The target is a surface antigen domain-containing protein from Ramlibacter.

Target sequence: MQPLAWTLLAGLGVACPLAWSQGVRSAQDTPLAMFDDEDIRLMQGAIQQALDSGQRVEWRNDKTRSRGTATPSPAATENCRNLAVENRHKSKVGNMKYQFCKVDGTWKAVS

Starting nanobody sequence: QVQLQESGGGLVQAGGSLRLSCAASGNISSILMMGWYRQAPGKEREFVAAIILEDLPDYADSVKGRFTISRDNAKNTVYLQMNSLKPEDTAVYYCASGSRLYWGQGTQVTVSS

All structures and binding outcomes here are computed predictions, and none comes from an experiment.

The first design changes binder Asp58 to Lys in CDR2 and Arg100 to Lys in CDR3, numbering sequentially along the chain. Asp58 rests against target Leu32 and Met96, while Arg100 touches target Met34 and hydrogen-bonds to the Ala33 backbone. As a result of the substitutions, predicted affinity falls below that of the starting design, which remains the baseline. No reliable pose emerges. Lysine keeps arginine's charge but may not reproduce its hydrogen bonding.

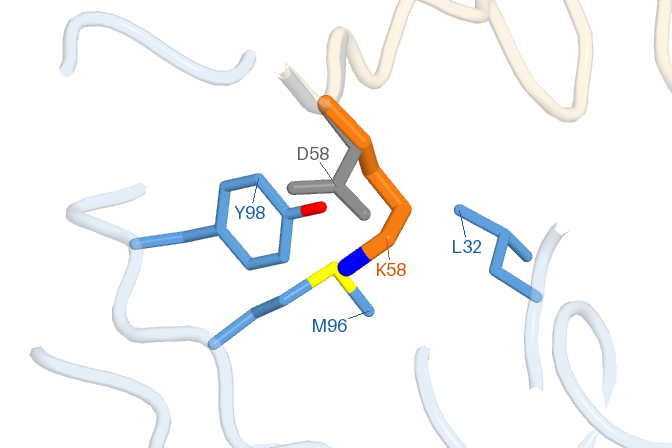
Binder Asp58 to Lys is overlaid on the earlier pose near target Leu32, Met96 and Tyr98, with the old side chain gray, the new one orange and target residues blue. In every panel, a dashed line is a polar contact in that particular model; the discussion ignores those that don't recur across predictions.

The next design changes Leu32 to Asp in CDR1 and Gly98 to Val in CDR3. Binder Leu32 lies against target Ile40 and Arg41, and Gly98 grazes target Ala33 and Phe35. The pair is predicted to weaken binding. The binder's placement is uncertain, but burying a carboxylate against isoleucine is plausibly costly.

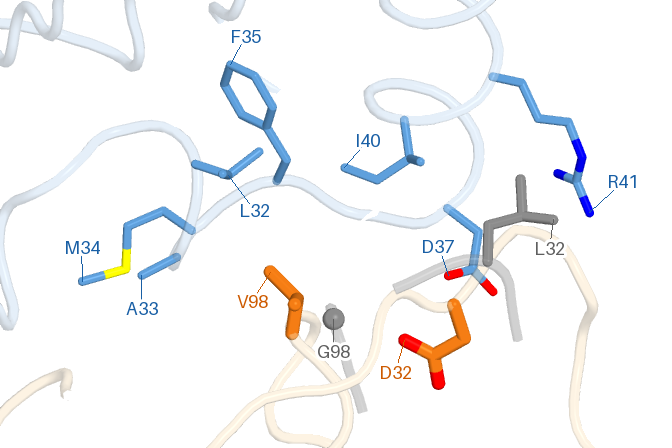
Binder Leu32 to Asp and Gly98 to Val are overlaid on the earlier pose near target Phe35, Ile40 and Arg41.

In CDR2, Leu56 to Phe accompanies Asp58 to Asn. Leu56 contacts target Tyr98 and Phe100, and Asp58 contacts target Leu32 and Met96. The computed change in binding is a decrease. Phenylalanine might crowd the target's aromatic rings, though there is no dependable structure to show it.

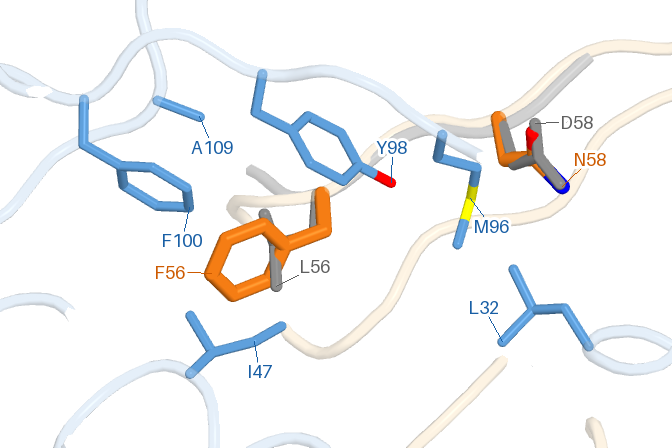
Binder Leu56 to Phe and Asp58 to Asn are overlaid on the earlier pose near target Met96, Tyr98 and Phe100.

In CDR3, Gly98 to Thr accompanies Ser99 to Lys. Gly98 only brushes target Ala33 and Phe35, as Ser99 does target Phe35 and Asp37. By the model's reckoning, this variant is a far stronger binder, and it becomes the baseline.

In a shifted pose, Thr98 meets target Asp36, Asp37 and Ile40 and hydrogen-bonds to Asp37, while Lys99 lies along target Phe35 and Asp36. Binder Arg100 loses its bond to target Ala33. A hydroxyl and a positive charge probably suit this acidic stretch, although their contributions cannot be separated.

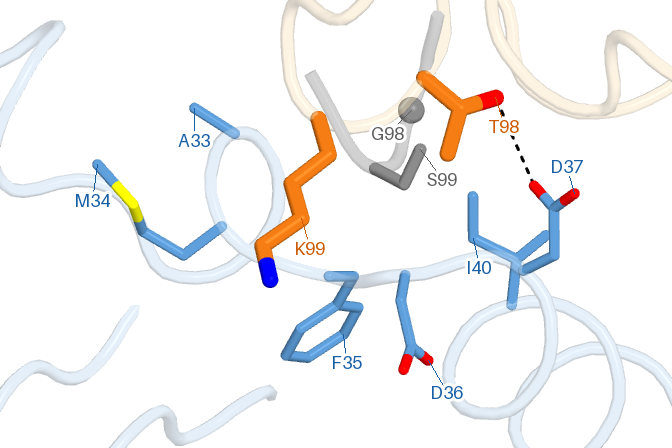
Binder Gly98 to Thr and Ser99 to Lys appear with target Phe35, Asp36, Asp37 and Ile40.

Next come Asp55 to Glu and Leu56 to Gly in CDR2. Asp55 lightly touches target Lys108 and Ala109, and Leu56 sits against target Tyr98 and Phe100. With these substitutions, much predicted affinity is lost. The model finds no convincing pose. Glycine has no side chain to cover the aromatic pair, which is a likely cost.

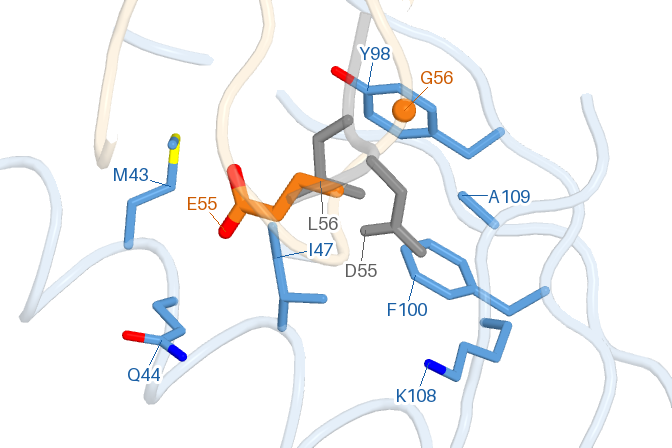
Binder Asp55 to Glu and Leu56 to Gly are overlaid on the earlier pose near target Tyr98, Phe100 and Lys108.

Another design changes binder Leu32 to Pro and, in CDR2, Leu53 to Gly. The first leucine contacts Asp37, Ile40 and Arg41 on a target helix, and the second contacts target Gln44. The pair is predicted to strengthen binding greatly, and both substitutions are carried forward.

Pro32 keeps the same partners, while Gly53 scarcely reaches target Gln44, which binder Ile52 now contacts. These contacts alone do not explain the gain. Proline may stiffen CDR1, and glycine may let CDR2 settle against the helix.

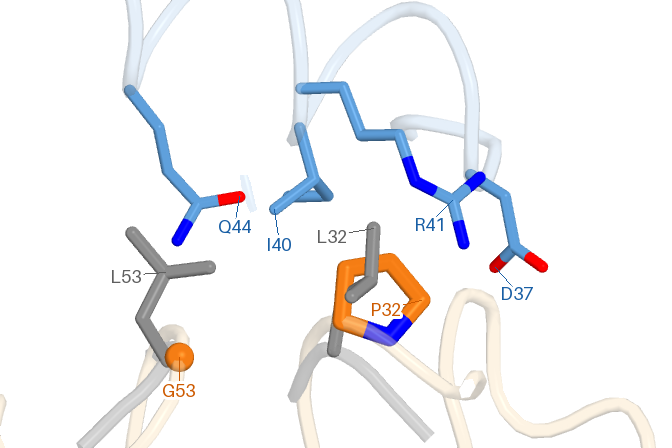
Binder Leu32 to Pro and Leu53 to Gly appear with target Asp37, Ile40, Arg41 and Gln44.

Binder Asp55 to Glu is now paired with Lys99 to Thr. In this baseline, Asp55 forms a salt bridge with target Lys108, and Lys99 rests on target Met34 and Phe35. The computed effect on binding is a large decrease. The pose moves, and Glu55 keeps the salt bridge, but Thr99 only skims target Phe35 and Asp37. Losing lysine's reach and charge is a plausible cause, though the longer glutamate may contribute.

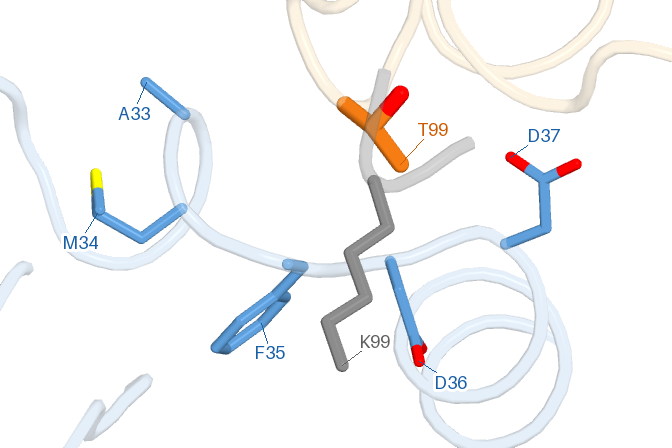
Binder Lys99 to Thr appears with target Met34, Phe35, Asp36 and Asp37.

The following design changes binder Gly53 to Ala and Arg100 to Thr. Gly53 grazes target Gln44, and Arg100 here contacts target Ala27. The model rates this variant a far weaker binder than the baseline. In the altered pose, Ala53 adds little and Thr100 finds no lasting partner. Threonine seems too short to replace arginine, and a new salt bridge from binder Lys99 to target Asp37 does not compensate.

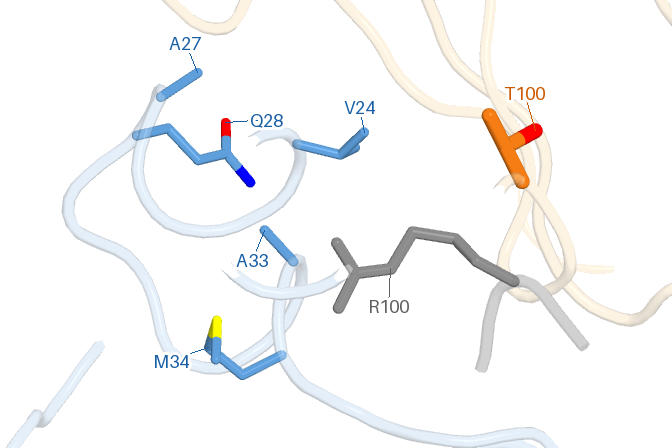
Binder Arg100 to Thr appears with target Val24, Ala27, Ala33 and Met34.

A related design combines binder Gly53 to Val, beside target Gln44, with Arg100 to Thr, beside target Ala27. As a result, predicted affinity drops steeply. This time the binder cannot be placed reliably. Only position 53 differs from the preceding design, so the branched valine may disturb the fit further.

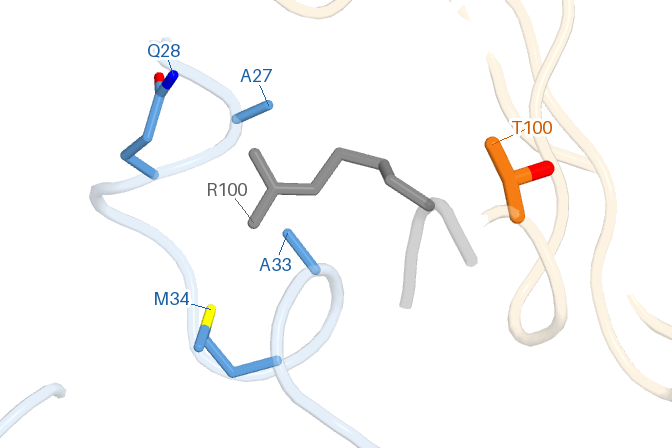
Binder Arg100 to Thr is overlaid on the earlier pose near target Ala27, Ala33 and Met34.

Binder Asp58 to Tyr comes next, with Thr98 to Ser. Asp58 now forms a salt bridge with target Arg25 besides touching Leu32 and Met96. Thr98 contacts target Asp36 and hydrogen-bonds to Asp37. The pair is predicted to strengthen binding, and this design becomes the baseline.

Tyr58 keeps the nonpolar contacts and exchanges the salt bridge for a hydrogen bond to the backbone of target Asn95. Ser98 preserves the bond to target Asp37, and the binder's framework residues Tyr37 and Phe47 gain contacts with target Ala33 and Thr30, respectively. An uncharged residue may fit the nonpolar surroundings of position 58 better.

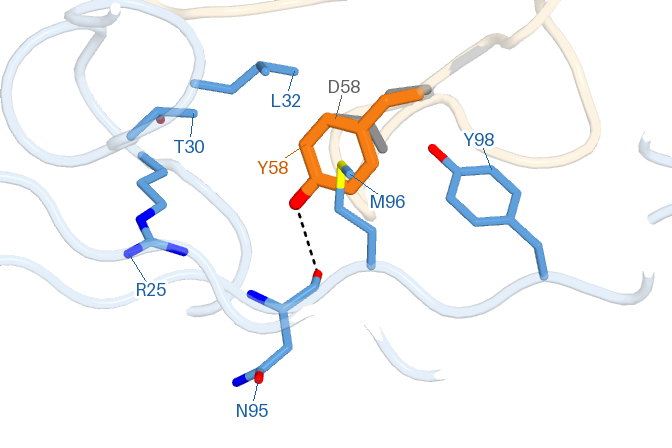
Binder Asp58 to Tyr appears with target Arg25, Leu32, Asn95 and Met96.

The next substitutions are binder Pro32 to Glu and Tyr58 to Asn. Pro32 sits on target Asp37, Ile40 and Arg41, and Tyr58 engages target Leu32, Asn95 and Met96. The modelled change in binding is a large decrease. Glu32 gains a salt bridge with target Arg41, but the pose shifts, and the hydrogen bonds from binder Ser30 to target Arg41 and from position 58 to target Asn95 disappear. A new charge pair apparently cannot offset a disturbed fit.

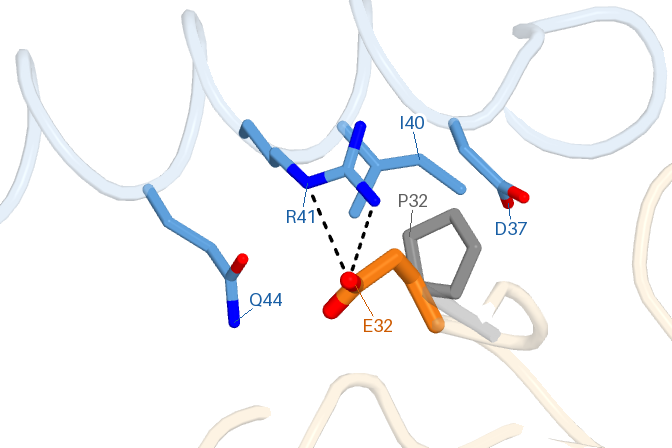
Binder Pro32 to Glu appears in the new pose with target Asp37, Ile40 and Arg41.

Met33 to Arg in CDR1 is combined with Ser98 to Asp in CDR3. Met33 covers target Leu32 and Ile40, and Ser98 hydrogen-bonds to target Asp37. By the model's estimate, the variant binds far more weakly. The binder moves, and Arg33 bonds to the backbone of target Leu32 and Phe35, while Asp98 lies close to target Asp37. Repulsion between the carboxylates probably hurts, as may placing arginine on a nonpolar patch.

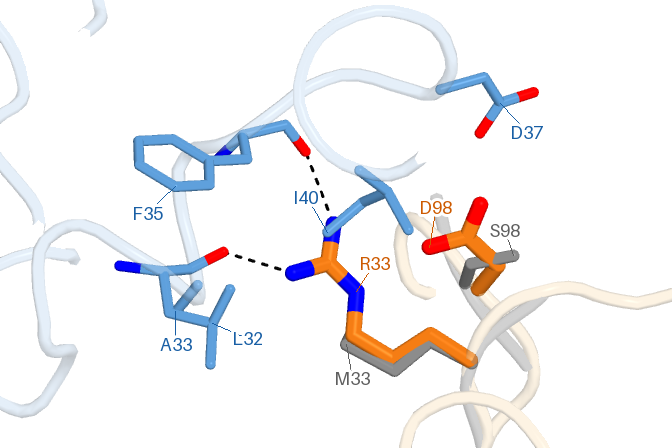
Binder Met33 to Arg and Ser98 to Asp appear in the new pose with target Leu32, Phe35, Asp37 and Ile40.

Binder Asp55 to Leu and Ser98 to Gln replace the respective partners of target Lys108 and Asp37. With these substitutions, predicted affinity is greatly reduced. In a changed pose, Leu55 nestles against target Ile47, Phe100 and Trp107, and Gln98 bonds to the backbone of target Phe35. Several framework contacts vanish. The added nonpolar contact seems a poor exchange for these and the original polar pairings.

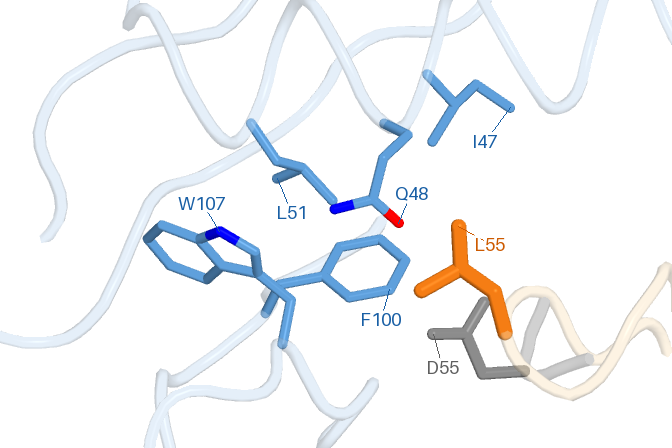
Binder Asp55 to Leu appears in the new pose with target Ile47, Phe100 and Trp107.

Another design changes binder Tyr58 to Ser and Ser98 to Thr. Tyr58 touches target Leu32, Asn95 and Met96, and Ser98 bonds to target Asp37. The pair is predicted to leave binding about the same, so the baseline stays. Ser58 retains only target Met96, whereas Thr98 keeps the hydrogen bond and adds packing against target Asp36 and Asp37. The changes may cancel, or the tyrosine ring may matter less than its contacts suggest.

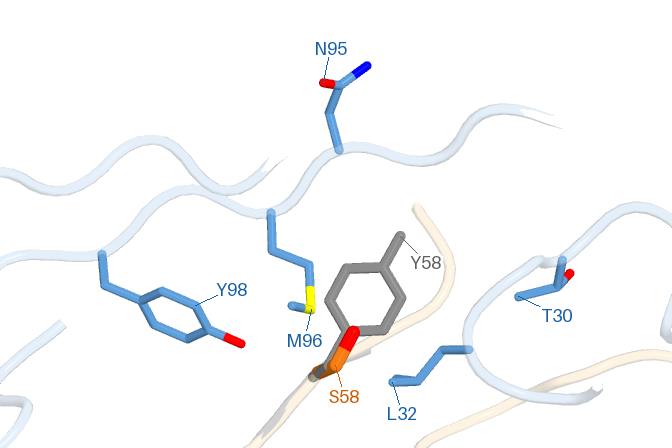
Binder Tyr58 to Ser appears with target Leu32, Asn95 and Met96.

In CDR2, Gly53 to Met joins Asp55 to Ala. Gly53 just reaches target Gln44, and Asp55 pairs with target Lys108. The computed result is a large decrease in binding. Met53 now lies against target Gln44, but the salt bridge is gone, as is the contact of binder Ile52 with target Met96. Either the missing charge or the added bulk could be responsible.

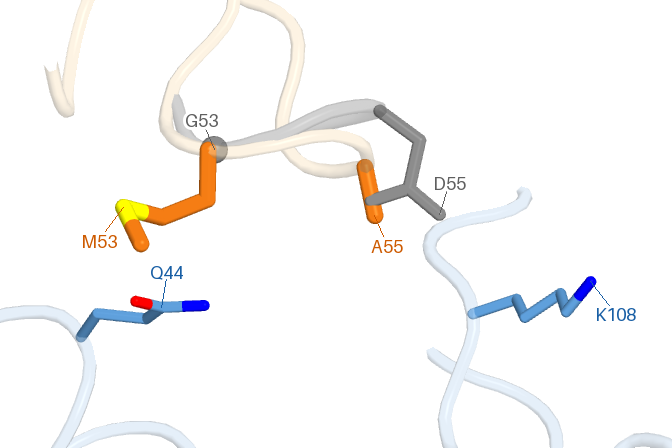
Binder Gly53 to Met and Asp55 to Ala appear with target Gln44 and Lys108.

Pro57 to Ile in CDR2 is tried with Arg100 to Lys in CDR3. The Pro57 backbone hydrogen-bonds to target Tyr98, while Arg100 again bonds to the backbone of target Ala33 and rests on Met34. The model judges this variant a far weaker binder. Ile57 hardly meets target Tyr98, and Lys100 has no stable contact. Positive charge alone appears insufficient at position 100, and proline may be needed to orient the CDR2 backbone.

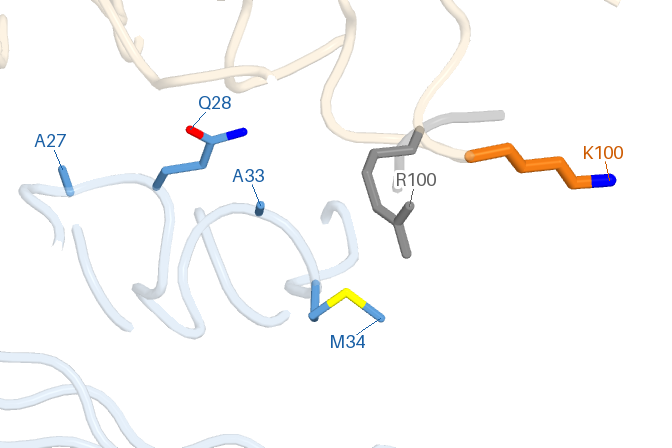
Binder Arg100 to Lys appears with target Ala27, Ala33 and Met34.

Binder Pro32 to Glu is next combined with Asp55 to Tyr. Pro32 contacts target Asp37, Ile40 and Arg41, and Asp55 pairs with target Lys108. As a result, much of the predicted affinity is lost. Glu32 again bridges to target Arg41 in a shifted pose, while Tyr55 only brushes target Trp107 and Ala109. Losing proline's rigidity, the Asp55 salt bridge and several framework contacts may all contribute.

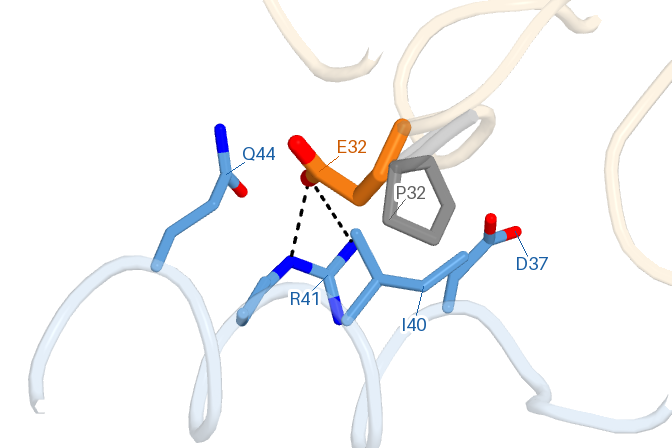
Binder Pro32 to Glu appears in the new pose with target Asp37, Ile40, Arg41 and Gln44.

Ile52 to Gly in CDR2 accompanies Arg100 to Asn in CDR3. Ile52 sits among target Leu32, Met43, Gln44 and Met96, and Arg100 holds target Ala33 and Met34. The pair is predicted to weaken binding greatly. No trustworthy pose results, but removing isoleucine probably leaves a hydrophobic gap, and asparagine lacks arginine's reach.

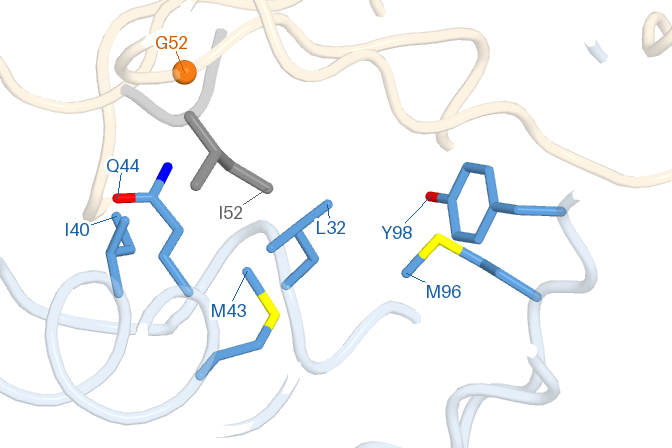
Binder Ile52 to Gly appears with target Leu32, Met43, Gln44 and Met96.

Binder Pro32 to Leu is paired with Tyr58 to Val. Pro32 rests on target Asp37, Ile40 and Arg41, and Tyr58 engages target Leu32, Asn95 and Met96. The predicted change in binding is a large decrease. Both new residues keep the packing partners, but Val58 lacks the bond to target Asn95. Binder Ser30 also loses its bond to target Arg41, and binder Ile52 leaves target Met43 and Met96. Proline's value may therefore lie in positioning nearby residues.

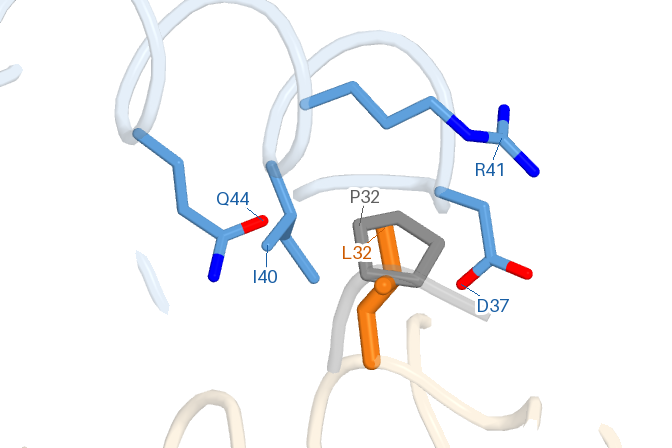
Binder Pro32 to Leu appears with target Asp37, Ile40 and Arg41.

The best design overall is thus the tenth, which carries Leu32 to Pro, Leu53 to Gly, Asp58 to Tyr, Gly98 to Ser and Ser99 to Lys. It is predicted to bind far more strongly than the starting nanobody, with a confidently modelled interface.

Final sequence: QVQLQESGGGLVQAGGSLRLSCAASGNISSIPMMGWYRQAPGKEREFVAAIIGEDLPYYADSVKGRFTISRDNAKNTVYLQMNSLKPEDTAVYYCASSKRLYWGQGTQVTVSS

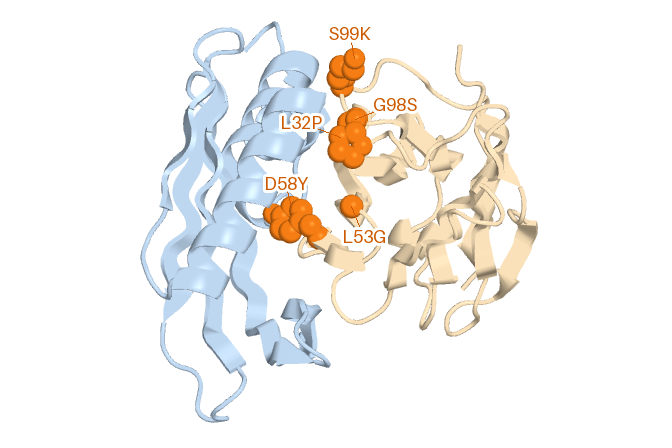
The whole final complex shows the target in pale blue, the binder in pale orange and the side chains that differ from the start as orange spheres.

Because substitutions come in pairs, the preferences of single positions remain inferences. The predictions favor a nonpolar center, with binder Met33 on target Leu32 and Ile40, binder Ile52 among target Leu32, Met43 and Met96, and binder Leu56 on target Tyr98 and Phe100. Around it they favor binder Pro32, Gly53 and Pro57, probably for loop shape, and a pose that lets framework Arg45 and Phe47 form backbone hydrogen bonds with target Ala27 and Arg25.

Among the polar contacts, they favor binder Asp55 opposite target Lys108, a small hydroxyl side chain at binder position 98 for target Asp37, binder Lys99 along target Phe35 and Asp36, and binder Arg100 at target Ala33 and Met34. Binder position 58 suits tyrosine, or serine when paired with Thr98. The predictions disfavor stripping the central hydrophobic side chains, enlarging Gly53, shortening Lys99 or Arg100, and placing an acid at binder position 32 or 98.